# Minibinder mutations against a DUF1917 domain-containing protein

The target was a DUF1917 domain-containing protein.

Target sequence: MLENLRDIHSELIAELITDLKNKKPSEVTDSYWLFARREKGEYPRHTQNTGKWLVFVPLLQVDQVWEQIKQALENGRLGRSAKVSTARPNPNAFNPETKVICVYTYDWTDKEDVMNIREELRRLGITSKIAYKTDEETRSGVYANRGNKQISKYYE

Starting binder sequence: MTPEEKLKVMSLSELEDLLKILEEKMKEKGYPPPDSEDAPKGADAKYNATYWSVKNEIEAAIAAQ

Predicted complex (target, then binder):
Amino acid sequence: MLENLRDIHSELIAELITDLKNKKPSEVTDSYWLFARREKGEYPRHTQNTGKWLVFVPLLQVDQVWEQIKQALENGRLGRSAKVSTARPNPNAFNPETKVICVYTYDWTDKEDVMNIREELRRLGITSKIAYKTDEETRSGVYANRGNKQISKYYE
Amino acid sequence: MTPEEKLKVMSLSELEDLLKILEEKMKEKGYPPPDSEDAPKGADAKYNATYWSVKNEIEAAIAAQ
Repeated sequence: MLENLRDIHSELIAELITDLKNKKPSEVTDSYWLFARREKGEYPRHTQNTGKWLVFVPLLQVDQVWEQIKQALENGRLGRSAKVSTARPNPNAFNPETKVICVYTYDWTDKEDVMNIREELRRLGITSKIAYKTDEETRSGVYANRGNKQISKYYE
Repeated sequence: MTPEEKLKVMSLSELEDLLKILEEKMKEKGYPPPDSEDAPKGADAKYNATYWSVKNEIEAAIAAQ
């Protein structure tokens, strides 16, 4: 049976998306971030109160931790999206051997959701305390207002 | 969602990275524009044309951002 050209077209797109998803943060030097998104179930659209859990990991561990977070996210056990910093040199980064994974939540006022997502990260092995920051705090530079180097909404 | 529908919800950054991956594959395979003198013939012609069709679709998704 001859292969349908529409099937070949769709299969190529699927292959490209898979290749993008399989990129390892430690091997990427031409983009600052890799992204992942929820693929199962419903999750609310982000509001003006969007925030994120910050998971700092050593470069040597980032690929493994990112894969675990990505799988949980894609399977609907986290929020809507996440991103991870890569091996691309960043002149604003203090320590190139430490990477960050941002795990987004839709609205920090929904504390149950924020803490449920934190608990899923614990199930993935992220058991040390981590910071949660709102997008408002990141955008406004609120740390300068108080003289603090870092202000987080939650530290769990 | 179909693969085509996924392109419509991807961010600009993701689409640009997707295009880079495709262009690398096209360079590796030697897939010039389908109407060029260097375009492969026979069975590869349909794959060459398909790669360019997908490229155009990703570029359209980028432009729609």

All structures were predicted, and every binding outcome was inferred from them rather than measured.

Candidate 1. Consider I21V, which was predicted to worsen binding relative to the starting design, the initial template (the best design so far). In binder helix 2, I21 had rested against target L16, D19, L20 and K23, whereas the shorter valine only grazed L16, D19 and L20. Binder N-terminal neighbor D17 gained packing on target L20, but binder E14 lost target F35 and its salt bridge to R37. In this template, the extra carbon may have helped seat the helix. The mutation was dropped.

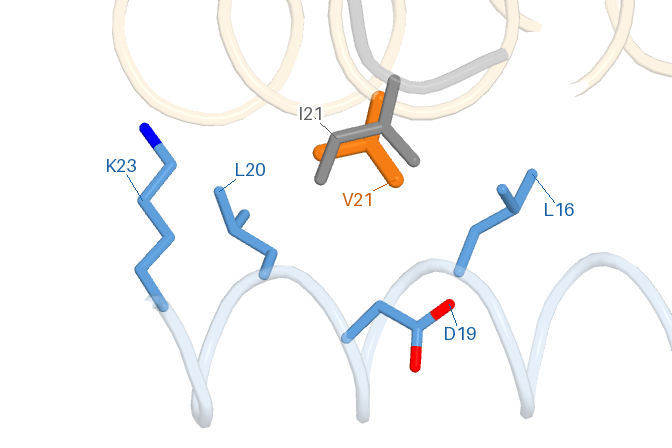
I21V with target L16, D19, L20 and K23, showing the old side chain in gray, the new one in orange and target residues in blue. Dashes in these pictures mark polar contacts in a single prediction; only those that persist from model to model count as bonds in the text.

Candidate 2. The K46L variant versus the template: the two were predicted to bind about the same. In helix 3, leucine lay against target L5 and I8 just as lysine had, and binder S13 picked up target F35. The lysine had probably contributed through its hydrocarbon stem, which leucine could replace. K46 was kept.

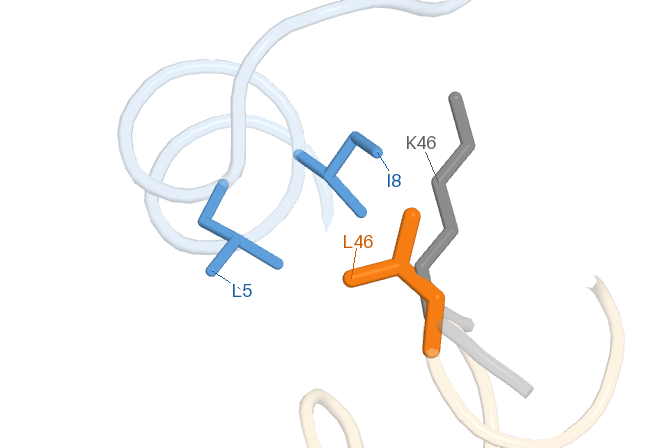
K46L beside target L5 and I8.

Candidate 3. For the I21R, Y47R and I58M variant, predicted affinity fell far below the template's. Binder R21 gave up target L16, D19 and L20 and sat against the similarly charged K23. In helix 3, R47 lost the tyrosine's contact with target I8, while M58, like the isoleucine, only brushed target L16. Placing charges against nonpolar surface was a plausible cause, though the loss could not be assigned to one mutation. None was kept.

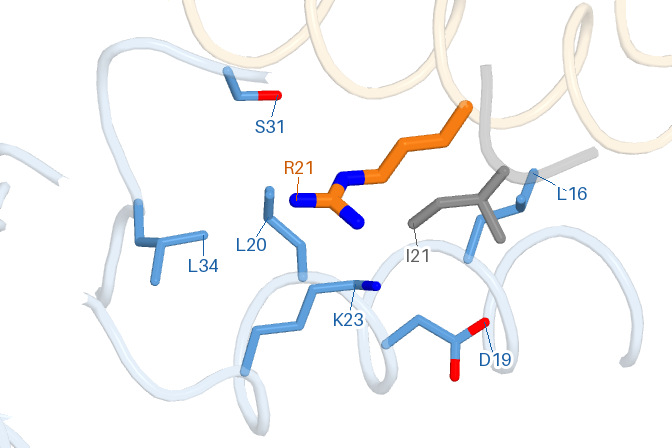
I21R with target L16, D19, L20, K23, S31 and L34.

Candidate 4. Against the template, K25I, Y51W and E57N were predicted to make a much poorer binder. K25 in helix 2 had formed salt bridges with target E15 and D19 and leaned on L16. In helix 3, Y51 had covered target L12, and E57 had hydrogen-bonded to target H9. The variant could not be placed reliably on the target, so no new contacts were available to explain the result. The template stayed.

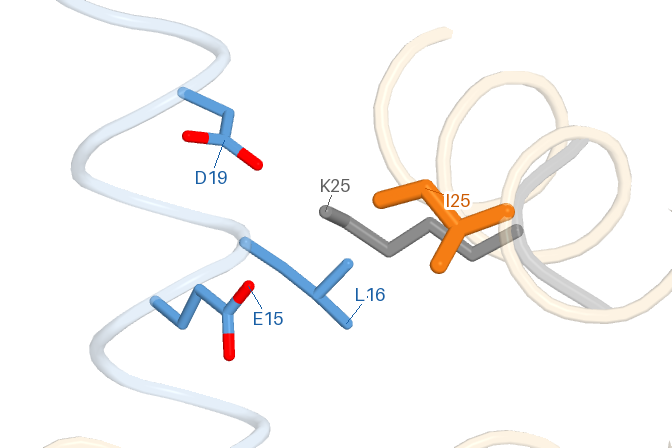
K25I with target E15, L16 and D19, the variant overlaid on the template's pose.

Candidate 5. Consider E57V, which left predicted binding about where it was. Valine could not make the glutamate's hydrogen bond to target H9 and hardly reached that residue. Binder K6 was also no longer close to the like charge of target K21. The bond from this end of helix 3 appeared dispensable, but with no gain, E57 was retained.

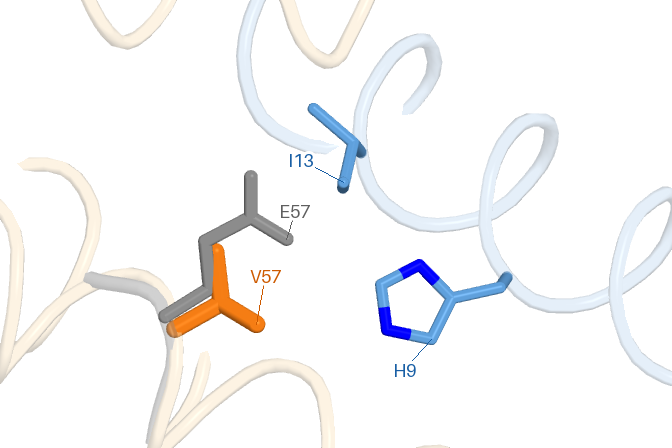
E57V near target H9 and I13.

Candidate 6. The I21R variant versus the template: the variant was predicted to bind more weakly. Arginine lost the isoleucine's packing on target L16, D19, L20 and K23, and merely skimmed D19 without forming a salt bridge. Along the same helix, binder E14 lost target F35 and R37, and binder D17 lost its hydrogen bond to target S31. A long, charged side chain seemed to fit poorly beside the target's leucines, and it was not carried forward.

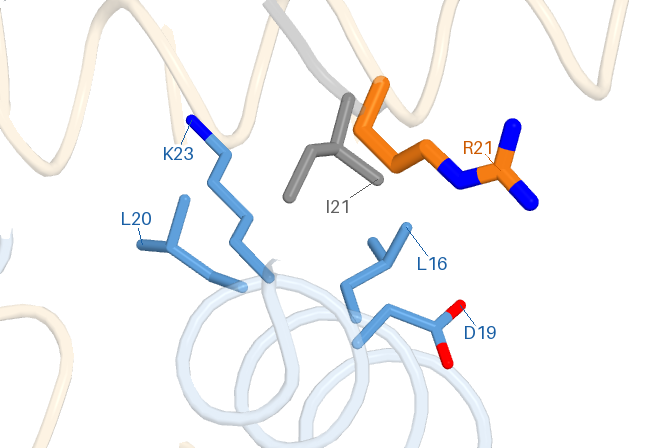
I21R with target L16, D19, L20 and K23.

Candidate 7. For the D17N variant, predicted affinity rose far above the template's. In helix 2, asparagine kept the aspartate's hydrogen bond to target S31, added one to the backbone of target W33, and settled against L20. Its amide can donate hydrogen bonds and is easier to bury than a carboxylate, which probably suited the edge of this target strand. Binder S13 gained target F35, and binder K20 bonded to target S31, although K20 also approached the positive target R88 and binder M10 lost target I17. This candidate became the template.

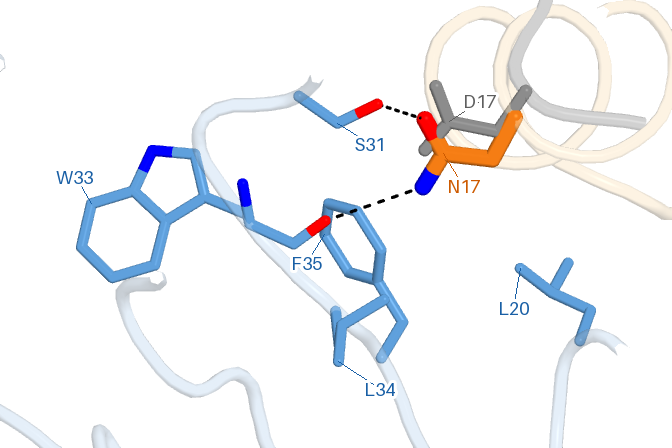
D17N among target L20, S31, W33, L34 and F35.

Candidate 8. Against the new template, T50A was predicted to leave binding essentially unchanged. Threonine in helix 3 had touched target I8 and H9, and alanine reached only I8. Binder E57 gained packing on target H9, which may have made up the difference. T50 was kept.

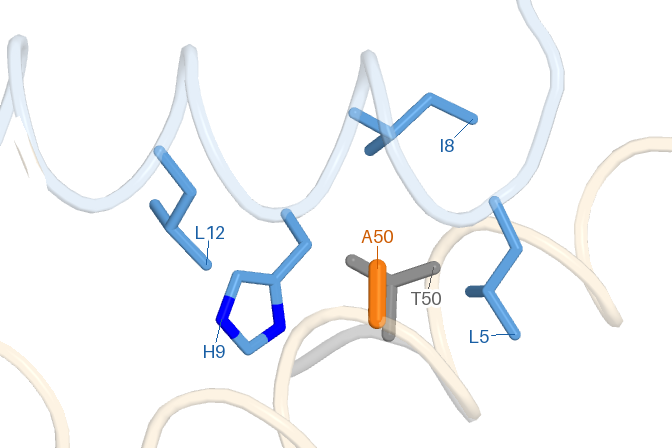
T50A with target L5, I8, H9 and L12.

Candidate 9. Consider T2S, V9I and V54I, which together improved predicted binding. Binder position 2, in a loop, had no lasting target contact before or after. In helix 1, V9 had only grazed target R37, while I9 made a backbone hydrogen bond to it. In helix 3, I54 met the same target H9, L12 and I13 as valine had, perhaps filling the space more fully. Binder T50 gained target L12, and binder S53 lost its bond to target H9. No mutation could be credited alone, and all three entered the template.

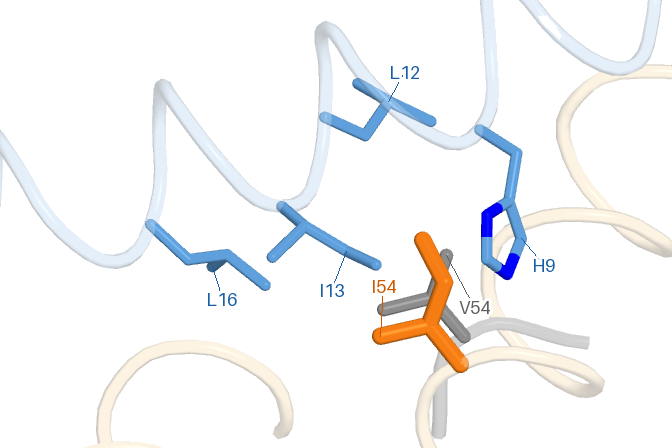
V54I with target H9, L12, I13 and L16.

Candidate 10. The E4A, I9W and T50Y variant versus the template: weaker binding was predicted for the variant. In helix 1, A4 lost the glutamate's hydrogen bonds to target H9 and S10 and retained only a faint touch on I13. Binder W9 lost the backbone bond to target R37, and binder Y50 kept target I8 and L12 but not H9. Binder K25 also lost its salt bridge to target E15, and binder K46 left target L5. The bulky rings may have disturbed the fit, but their effects were not isolated. The set was dropped.

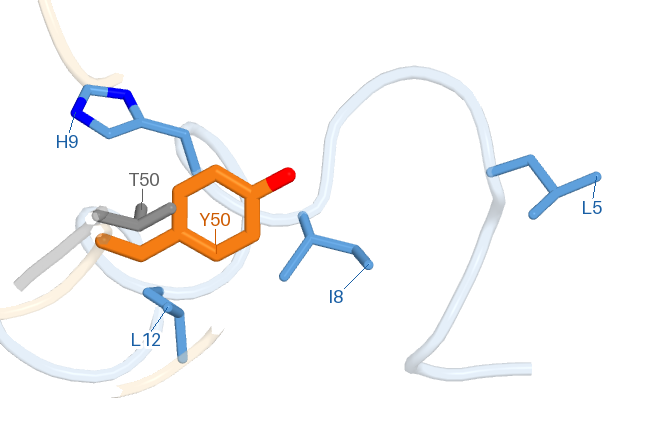
T50Y with target L5, I8, H9 and L12.

Candidate 11. For the I9K variant, predicted affinity stayed about level with the template's. Lysine made only glancing contact with target R37, and the backbone hydrogen bond disappeared. That bond therefore seemed to contribute little by itself. I9 remained in the template.

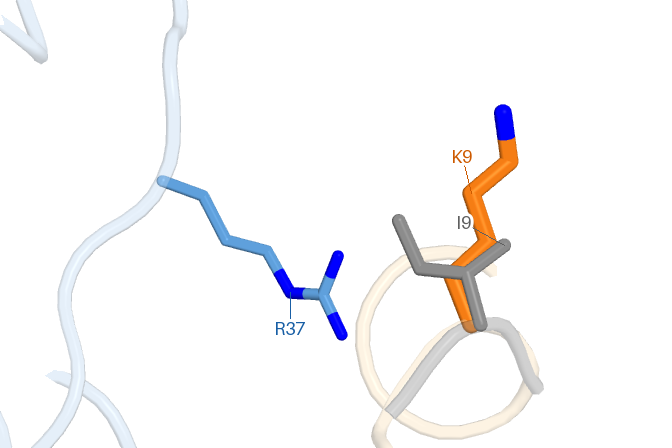
I9K beside target R37.

Candidate 12. Against the template, K25I was predicted to produce a far poorer binder. The lysine had paired its charge with target E15 and D19 while laying its stem on L16, and isoleucine scarcely reached L16 or D19. The binder shifted on the target, with its E4 losing packing on target H9 and its N17 on target L20. The long, positive side chain probably anchored helix 2 at this acidic patch. The mutation was rejected.

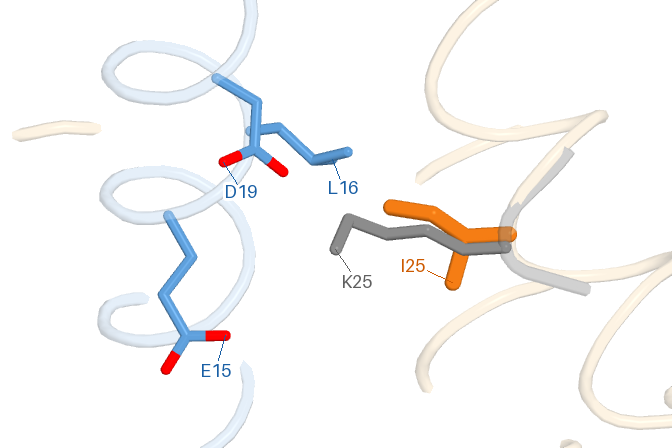
K25I with target E15, L16 and D19.

Candidate 13. Consider K6V, which made little difference to predicted binding. Lysine and valine each rested on target I17 from helix 1. This suggested that nonpolar contact was enough here and that the positive charge was optional. The template kept K6.

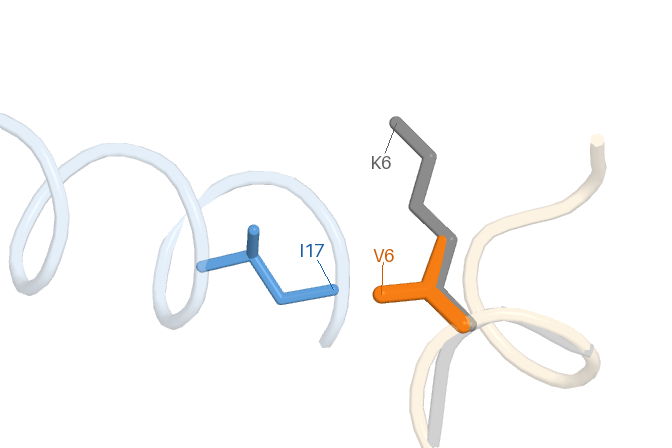
K6V beside target I17.

Candidate 14. The K6F, I9R and L18Y variant versus the template: the variant was predicted to bind much more weakly. Binder K6 had touched target I17, binder I9 had made a backbone bond to target R37, and L18 in helix 2 had nestled among target L16, I17 and L20. No dependable bound arrangement emerged for the variant. A larger, polar tyrosine might have crowded that hydrophobic patch, but there were no new contacts to support this, and the other mutations could have contributed. All were discarded.

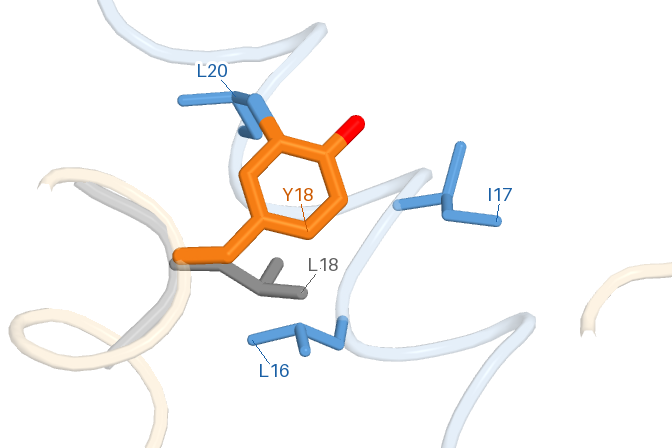
L18Y with target L16, I17 and L20.

Candidate 15. For the E4R variant, computed affinity held roughly level with the template's. Arginine still hydrogen-bonded to and lay against target H9, but it gave up S10 and I13, and binder K46 lost target L5. Tolerance of the reversed charge suggested that reach and hydrogen bonding mattered more here than the sign of the charge. E4 was retained.

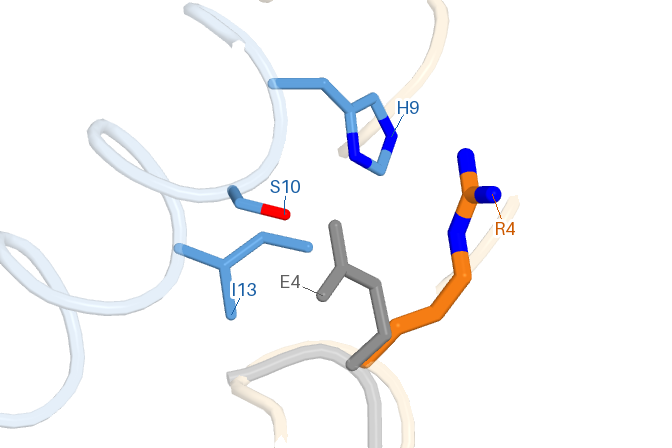
E4R with target H9, S10 and I13.

Candidate 16. Against the template, I21V was predicted to make a better binder. Isoleucine had contacted target D19, L20 and K23. Valine kept only L20, while binder Y47 gained target L12. The same mutation had lowered predicted binding in candidate 1, before T2S, V9I, D17N and V54I were present. With N17 securing helix 2, a smaller residue may have let the binder settle differently, though the contacts did not clearly explain the reversal. This candidate became the template.

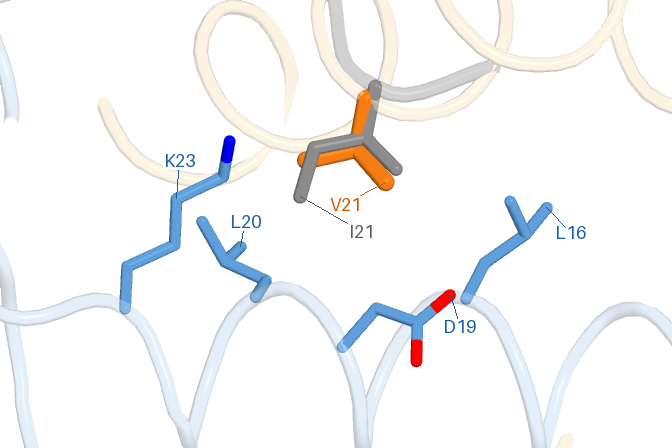
I21V beside target L16, D19, L20 and K23.

Candidate 17. Consider K6E, L22N and E24K, which greatly worsened predicted binding. Binder E6 kept target I17 and added a salt bridge to R37. In helix 2, N22 put a polar amide on target L16 where leucine had been, and K24 turned a salt bridge with target K23 into a meeting of like charges. Binder L7, I9 and V21 gained packing, but the hydrogen bonds from binder E4 to target H9 and binder I9 to target R37 were lost, as was binder M10's contact with target I17. The mismatches at 22 and 24 were plausible causes, although neither was tested alone. The template stayed.

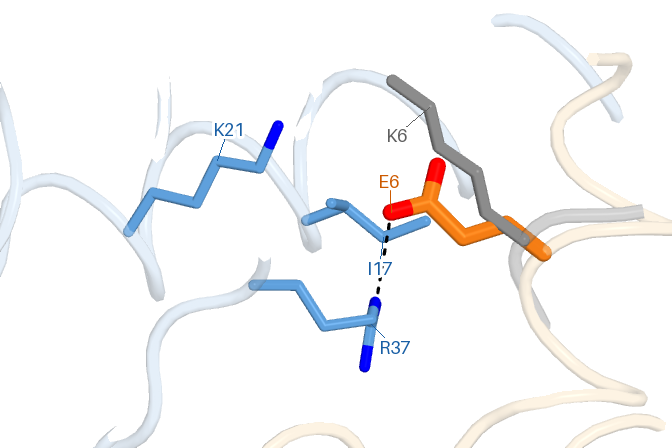
K6E with target I17, K21 and R37.

The best design overall was candidate 16, which carried T2S, V9I, D17N, I21V and V54I. It was predicted to bind far better than the starting design, and its interface was modelled with confidence.

Final binder sequence: MSPEEKLKIMSLSELENLLKVLEEKMKEKGYPPPDSEDAPKGADAKYNATYWSIKNEIEAAIAAQ

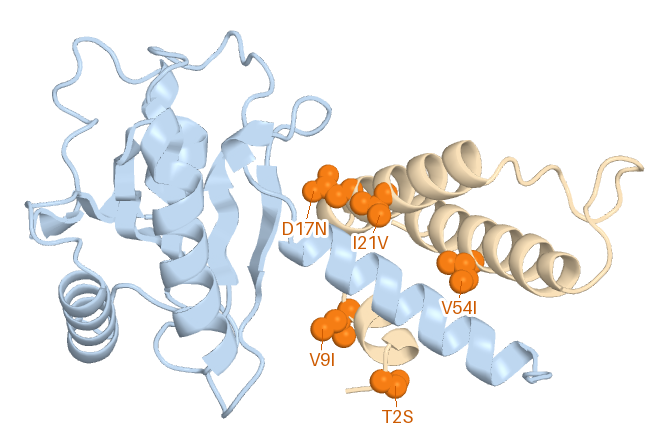
The whole final complex, with the target in pale blue, the binder in pale orange and side chains that differ from the start as orange spheres.

The predictions favored a binder that covered the target's hydrophobic helical face with nonpolar side chains. Binder L18, V21 and L22 lay over the patch of target L16, I17 and L20, with the stem of binder K6 and M10 also on target I17. Binder Y47, T50, Y51 and I54 covered the stretch around target I8, L12 and I13. Position 21 did best with an aliphatic residue, whose preferred size depended on the rest of the binder.

Around that core, the clearest predicted preferences were for a neutral amide at binder position 17, bonding to target S31 and the W33 backbone, and for lysine at 25, reaching target E15 and D19. Binder glutamates at 14 and 24 complemented target R37 and K23, although their individual value was not tested. Binder positions 4, 6, 9, 46, 50 and 57 each tolerated a single mutation with little predicted effect.

The predictions argued against aspartate at binder position 17, arginine at 21 and isoleucine at 25. Less certainly, because they appeared only in combinations, they also disfavored larger aromatics at 18, 50 or 51, polar or charged replacements at 22 or 47, and a positive charge at 24 facing target K23.